Mutating a minibinder against a carboxymuconolactone decarboxylase-like protein

The target was a carboxymuconolactone decarboxylase-like domain-containing protein from Pseudonocardiales.

Target sequence: MQRSERFERGAARLAEMGGDIEDIVAPLADVAPDLATYVGEFAFGDLYTRPGLDLRQRQLVTIAALVTLGDTERQLRFHTKAALNVGVTPSEIVETVIHLLAFAGNPRVFNAMLTVKGVFAERGLLPVG

Starting binder: VTLDPEVLDLIAEAARLRAAGDPAYYDVKERARAALHEQLRQIDNPREYSALYMDFIEQLKEATGDPNAEDGIPV

Predicted starting complex, target first:
């Protein structure tokens, strides 16, 4: 597969967060390879590399969007880990999810907190101080 | 195309560690993923590439009993 400079930049940024671009590319390679290309180039290559927010701030924004959208448990698991990997604390993640109660409602927030708790448990980060 | 012996060995080790409640499970799972990604680099055919990845996910989940074994996805 031919990969653009934007794609390679996106792959590198995803790696900084502890991800691997192959986890996007491989499952779509035989059905919609261009969808993986757009994600790599646009989401991670263009947007995640903009200078106006740092990577910590971008993870909090991403977590907030995923919690609000719902039906995103797999993505929220990844981005909870990504946030921790780039220096967001467990407390900051908990506060982010709590904050969304004003906007997304109890079901979204409760489901999200349990997902976040699961990631913290795997990493030995409970209880949150 | 089938999973390399190294990948299969790491899946089996992850399964033993999870059954034992050993937190090394998470480290060995990451090693299994890395080994898979190295094997994937050798495959040009999109059908084989995707099938091998999905086979890894299925085998990992079945062997470990972990419904979250793939550790989430970035999108």
């Amino acid at each position: 597969m031919q990969r653009s400079e934007r794609f390679e930049r996106g792959a590198a940024r995803l790696a900084e967060m502890g991800g691997d671009i192959e986890d996007i590319v491989a499952p779509l390679a035989d059905v919609a390879p261009d969808l993986a290309t757009y994600v790599g180039e646009f989401a991670f290559g263009d947007l995640y590399t903009r200078p106006g927010l740092d990577l910590r701030q971008r993870q909090l924004v991403t977590i907030a969007a995923l919690v609000t959208l719902g039906d995103t448990e797999r993505q929220l698991r990844f981005h909870t880990k990504a946030a921790l990997n780039v220096g967001v604390t467990p407390s900051e993640i908990v506060e982010t999810v709590i904050h969304l109660l004003a906007f997304a409602g109890n079901p979204r927030v409760f489901n999200a907190m349990l997902t976040v708790k699961g990631v913290f448990a795997e990493r030995g980060l409970l209880p949150v101080g | 195309v089938t999973l390399d012996p190294e990948v299969l060995d790491l899946i089996a080790e992850a399964a033993r560690l999870r059954a034992a409640g050993d937190p090394a499970y998470y480290d060995v799972k990451e090693r299994a993923r890395a080994a898979l990604h190295e094997q994937l680099r050798q495959i040009d055919n999109p059908r084989e590439y995707s099938a091998l990845y999905m086979d890894f996910i299925e085998q990992l989940k079945e062997a470990t009993g972990d419904p979250n074994a793939e550790d989430g996805i970035p999108v």

Every structure, gain, loss and tie described here was estimated by computation, and none was measured.

The mutation p.His37Ile left an equally good binder in the prediction, and the starting design remained the incumbent. In binder helix 2, histidine had hydrogen-bonded to target Asp20 and Asp23. Isoleucine gave up both bonds but still lay against target Asp20 and Glu22, suggesting that the bonds added little.

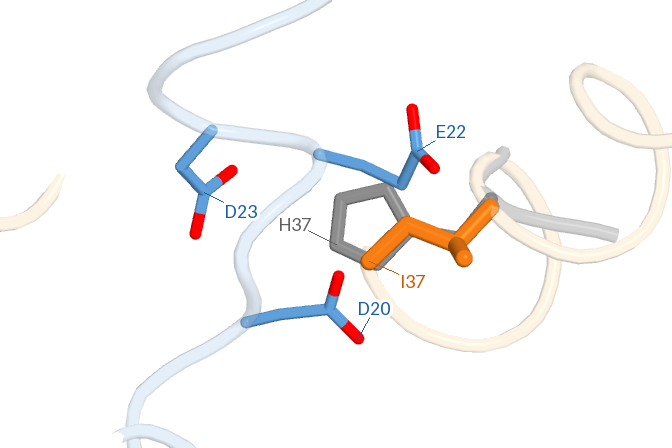
The p.His37Ile site with target Asp20, Glu22 and Asp23, showing the old side chain in gray, the new in orange and target residues in blue. Only one of the repeated predictions is pictured each time, with dashes for its possible hydrogen bonds; the discussion ignores those that don't recur across predictions.

With p.Arg47Lys in binder helix 3, predicted binding was flat against the incumbent, so arginine stayed. Both positive side chains only grazed target Asp30.

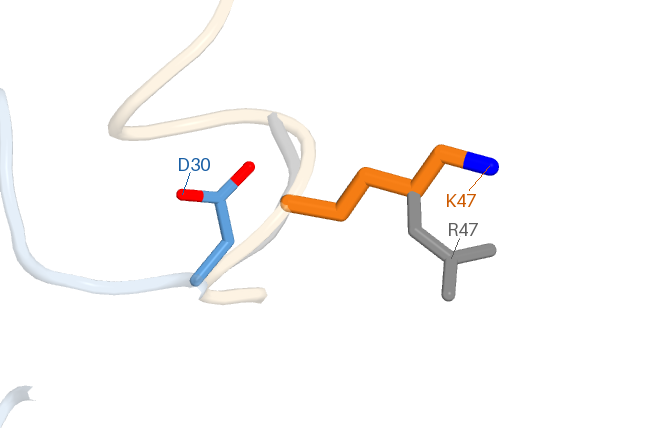
Binder mutation p.Arg47Lys beside target Asp30.

Modeled next was p.His37Asn, which appeared to enhance binding and became the incumbent. Asparagine kept the hydrogen bond to target Asp20 and contact with Glu22, but not the bond to Asp23. Binder Arg33 gained contact with target Asp20, while binder Tyr49 lost target Val25 and Ala29. A compact polar group may have suited this acidic patch better than histidine or isoleucine.

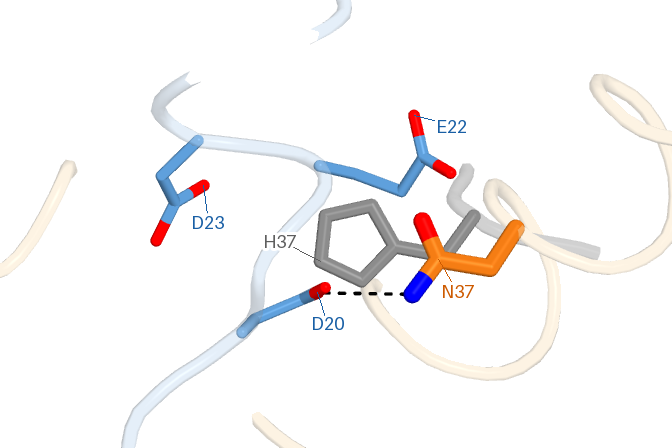
Binder mutation p.His37Asn with target Asp20, Glu22 and Asp23.

The form carrying p.Arg33Asn, p.Asn37Lys, p.Ser50His and p.Met54Tyr was predicted to grip the target far less tightly and was dropped. Binder Arg33 had formed a salt bridge with target Asp23, binder Asn37 and Ser50 had hydrogen-bonded to target Asp20 and Asp30, and binder Met54 had touched target Pro27. The variant could not be placed reliably, leaving its contacts and the responsible mutations unknown.

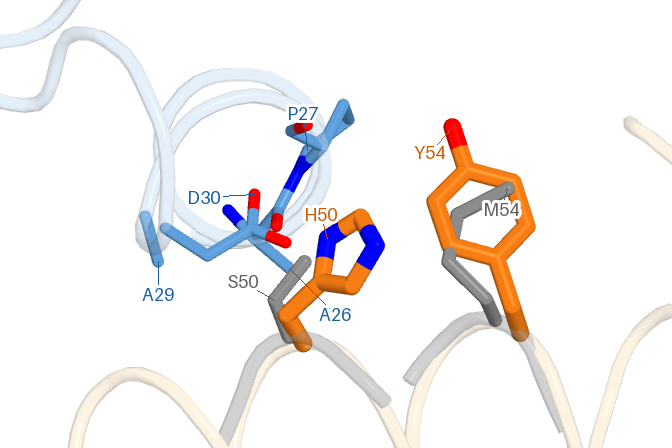
Binder mutations p.Ser50His and p.Met54Tyr with target Ala26, Pro27, Ala29 and Asp30.

The p.Ile73Tyr variant probably bound about equally, according to the model, and was not kept. In the binder's terminal loop, tyrosine preserved the backbone pairing with target Arg74 and added a hydrogen bond to it. Lost contacts, here with target Gln75 and between binder Met54 and target Pro27, may have offset that addition.

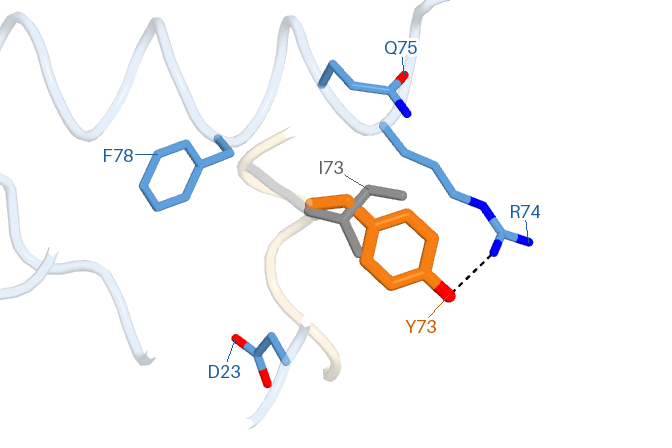
Binder mutation p.Ile73Tyr with target Asp23, Arg74, Gln75 and Phe78.

Introduced into the incumbent, p.Tyr49Lys produced a large gain in predicted binding and was carried forward. At this helix 3 position, a hydrogen bond to target Glu22 became a salt bridge, and packing spread from target Ala26 to include Val25 and Ala29. Lysine plausibly suited the site because its charged tip could meet the carboxylate while its hydrocarbon stem covered small nonpolar residues. Binder Leu40 also gained contact with target Glu22, although binder Asn37 and Ser50 lost some hydrogen bonding.

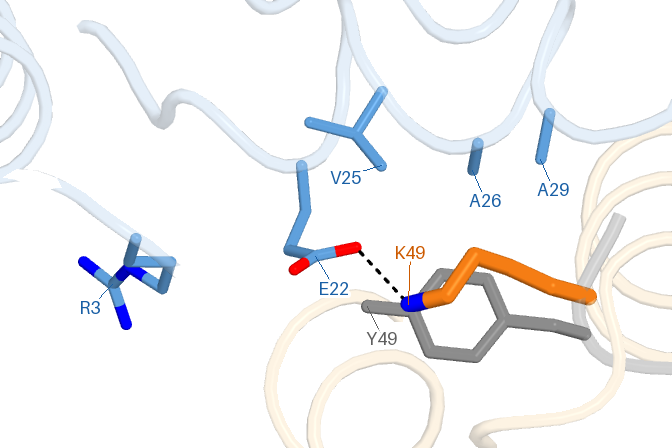
Binder mutation p.Tyr49Lys with target Arg3, Glu22, Val25, Ala26 and Ala29.

The mutation p.Val75Ser left a weaker predicted binder and was discarded. The binder's last residue had rested on target Val39 and Phe44. Serine lost both, and its backbone hydrogen bond moved from target Gln75 to His79, while binder Pro74 lost its hold on target Phe44 and His79. A small polar side chain seemed a poor anchor for this hydrophobic site.

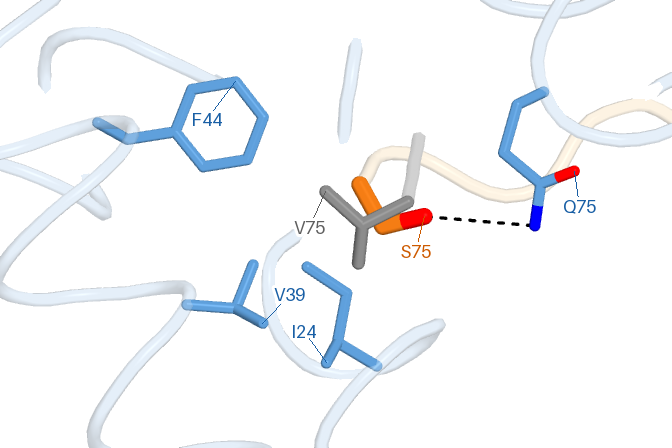
Binder mutation p.Val75Ser with target Ile24, Val39, Phe44 and Gln75.

With p.Asn37Gln, p.Arg47Gln, p.Lys49Arg and p.Glu70Leu together, computed binding was sharply down, and the incumbent stood. Binder Gln37 hydrogen-bonded to target Asp20, while binder Gln47 found no lasting partner. Binder Arg49 kept the bridge to target Glu22 but lost lysine's nonpolar contacts and approached the target's positive Arg3. Binder Leu70 touched target Pro27 instead of bridging to Arg74. The changes at 49 and 70 both looked costly, but their shares could not be separated.

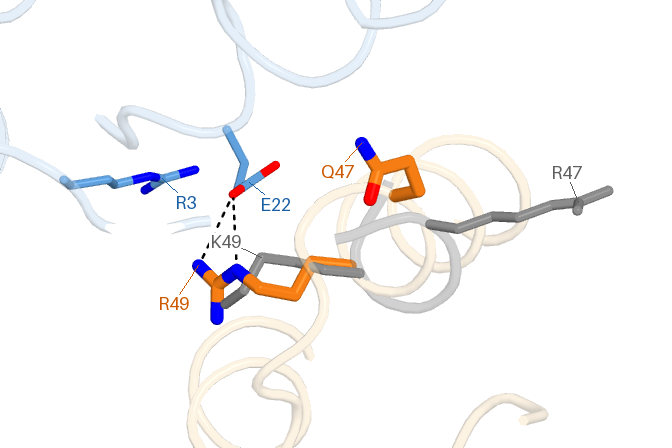
Mutations p.Lys49Arg and p.Arg47Gln with target Arg3 and Glu22, the old binder overlaid on the new pose.

When p.Lys29Gln was modeled, it appeared to impair binding, so lysine stayed. In binder helix 2, Lys29 had sat near target Arg77, an apparent repulsion, whereas glutamine made no persistent contact. The contacts did not explain the loss.

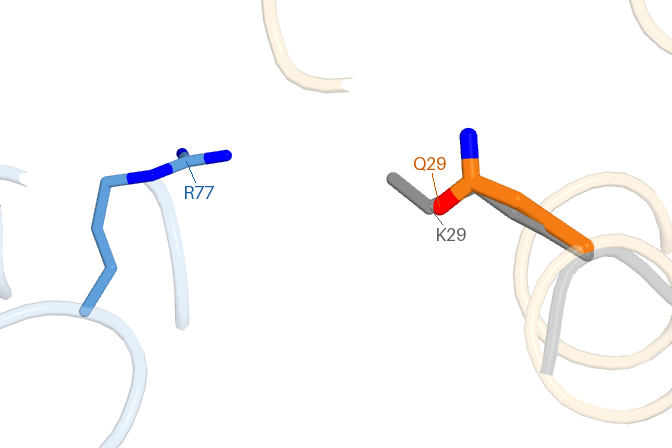
Binder mutation p.Lys29Gln with target Arg77.

The p.Pro74Leu form was predicted to hold the target less tightly and was set aside. Proline in the binder loop had nestled among target Leu14, Ile24, Phe44 and Phe78, with a backbone hydrogen bond to His79. Leucine lost all of these and made only a backbone bond to target Gln75. Since both are nonpolar, proline's compact, rigid ring was the likely advantage.

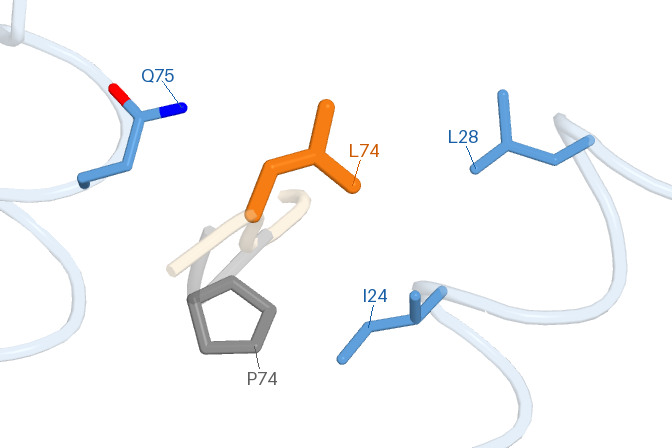
Mutation p.Pro74Leu with target Ile24, Leu28 and Gln75, the old binder overlaid on the new pose.

The p.Glu70Leu variant probably bound worse, by the computed estimate, and was dropped. Leucine in the binder loop still touched target Arg74 but could not form glutamate's salt bridge. Binder Ile73 gained contacts and binder Asn68 lost target Arg77, but the missing negative charge was the simplest explanation.

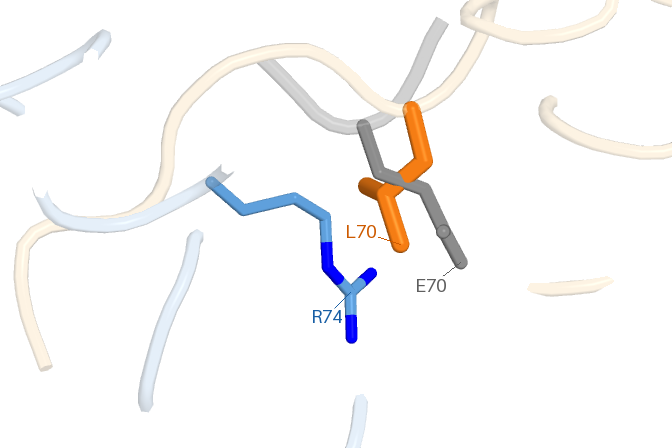
Binder mutation p.Glu70Leu beside target Arg74.

Placed in the incumbent, p.Glu70Asp produced no net change in predicted binding and was not adopted. The shorter acid lost its packing against target Arg74 but retained the salt bridge. Set beside the leucine result, this suggested that charge mattered more than length.

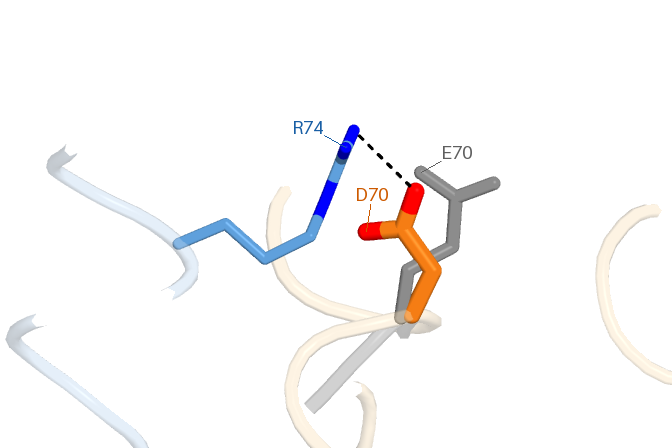
Binder mutation p.Glu70Asp beside target Arg74.

Combining p.Arg41Lys, p.Pro46Tyr, p.Gly72Gln and p.Val75Ala left a much weaker predicted binder, which was discarded. Binder Lys41 preserved a salt bridge to target Asp20, and binder Tyr46 reached beyond target Ala29 to Met1 and Pro33. Binder Gln72 gained a hydrogen bond to target Lys81, which lost its bridge to binder Asp71. Binder Ala75 kept target Val39 but lost Phe44. The lost bridge and smaller anchor may have outweighed the new contacts, though no mutation was isolated here.

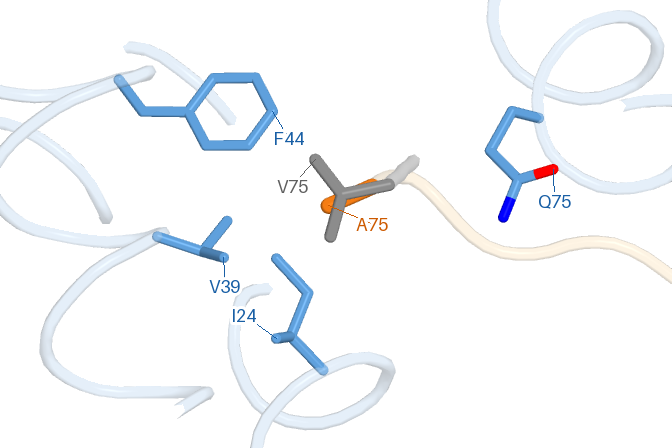
Binder mutation p.Val75Ala with target Ile24, Val39, Phe44 and Gln75.

With p.Arg41Gln, p.Pro46Lys, p.Glu70Arg and p.Val75Arg, predicted binding was far below that of the incumbent, which stayed. No dependable bound arrangement emerged. Judging from the earlier contacts, the mutations removed the charged partner of target Asp20, put lysine by Ala29, set a positive charge against Arg74 and brought another to hydrophobic Val39 and Phe44. Any of these could have contributed.

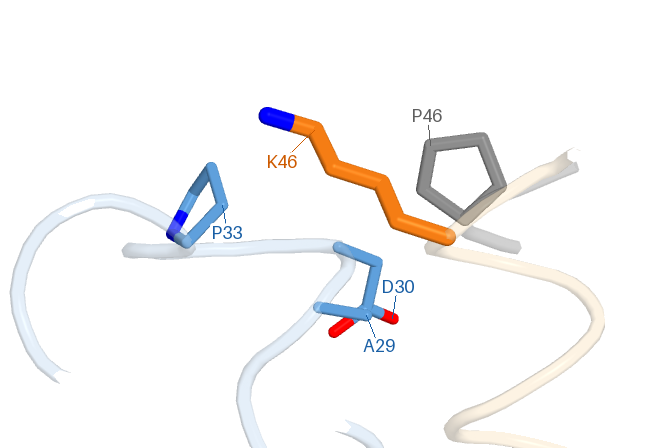
Mutation p.Pro46Lys with target Ala29, Asp30 and Pro33, the variant overlaid on the earlier design's pose.

Modeled together, p.Arg47Val, p.Met54His, p.Ala69Val and p.Glu70Asp appeared to enhance binding, and all four entered the incumbent. In binder helix 3, Met54 had by then lacked a stable contact, whereas histidine lay against target Pro27 and hydrogen-bonded to its backbone. Binder position 47 still only brushed target Asp30, position 69 remained without a partner, and binder Asp70 kept the bridge to target Arg74. With p.Glu70Asp neutral alone, His54 was a plausible source of the gain, but it was never tested separately.

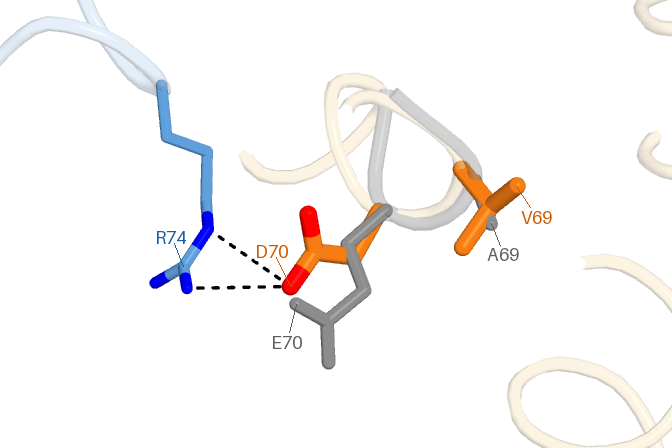
Binder mutations p.Glu70Asp and p.Ala69Val with target Arg74.

The form with p.Asn37Arg, p.Glu38Ala, p.Asp70Glu and p.Asp71Gly had a far looser predicted grip and was dropped. Binder Arg37 gained a salt bridge to target Asp23, binder position 38 stayed out of contact, and binder Glu70 still paired with target Arg74. Glycine at binder position 71, however, erased the bridges to target Arg77 and Lys81 and may have loosened the loop. It was the leading suspect, though unproven.

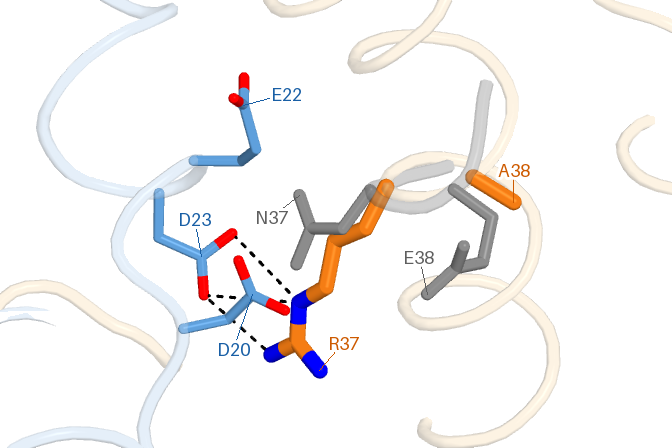
Binder mutations p.Asn37Arg and p.Glu38Ala with target Asp20, Glu22 and Asp23.

The p.Pro46Tyr variant was expected to bind worse and was not retained. Tyrosine kept proline's contact with target Ala29 and added Pro33, while binder Leu40 lost target Ala26. Proline may have helped shape the start of binder helix 3, but the contacts gave no clear answer.

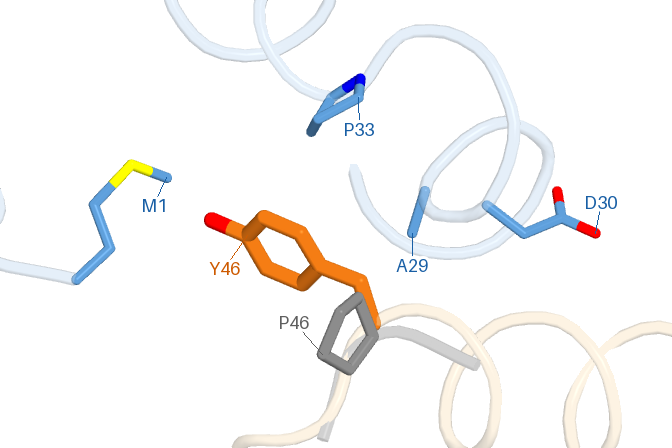
Binder mutation p.Pro46Tyr with target Met1, Ala29, Asp30 and Pro33.

Introduced into the incumbent, p.Leu40Phe produced a large loss in predicted binding, so leucine stayed. Both side chains reached from binder helix 2 to target Glu22 and Ala26, but with phenylalanine present, binder Lys49 lost target Val25. The ring may have crowded a snug site, although this small contact change hardly accounted for so large a drop.

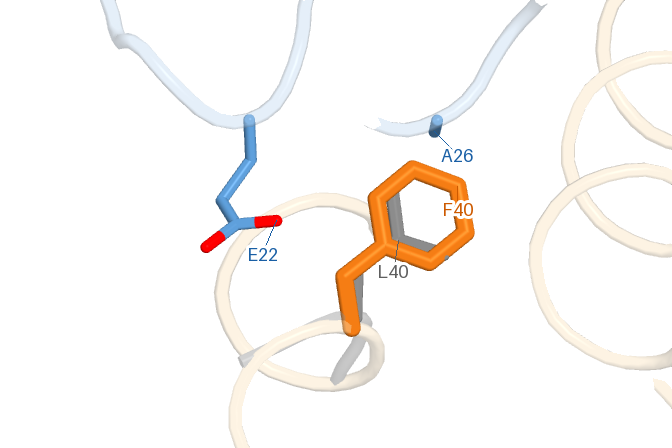
Binder mutation p.Leu40Phe with target Glu22 and Ala26.

The best design carried p.His37Asn, p.Arg47Val, p.Tyr49Lys, p.Met54His, p.Ala69Val and p.Glu70Asp. It was predicted to bind far better than the start, with a confidently modeled interface.

Final binder: VTLDPEVLDLIAEAARLRAAGDPAYYDVKERARAALNEQLRQIDNPVEKSALYHDFIEQLKEATGDPNVDDGIPV

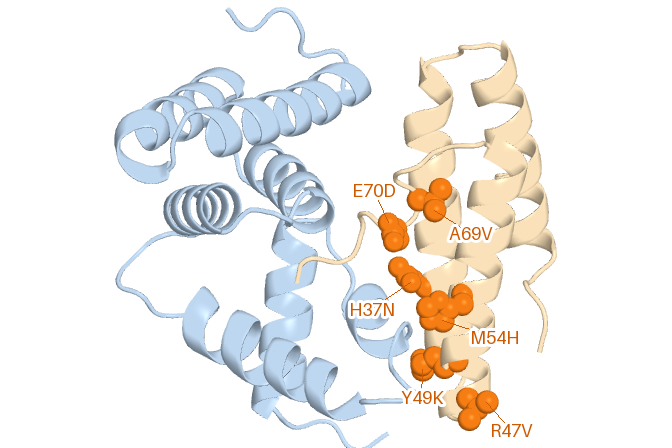
The final complex, with the target in pale blue, the binder in pale orange and side chains that differ from the start as orange spheres.

The predictions favored a binder whose helices met the target stretch from Asp20 to Asp30 with positive charge and close packing. The clearest gain was binder Lys49, which paired with target Glu22 while covering Val25 and Ala26. Around it, the binder did best with a compact polar residue at 37, leucine at 40 and proline at 46. Binder Arg41, Ser50 and His54 supplied polar contacts whose individual worth was untested, and Lys29 was preferred to glutamine for no evident reason.

In the binder's terminal loop, the predictions favored either acid at 70 facing target Arg74 and, less certainly, aspartate at 71 facing target Arg77 and Lys81. Binder Pro74 and Val75 served as compact anchors on the target's hydrophobic surface. The changes to avoid were aromatic bulk at binder positions 40 and 46, loss of the loop's negative charges, leucine at 74 and a polar side chain at 75.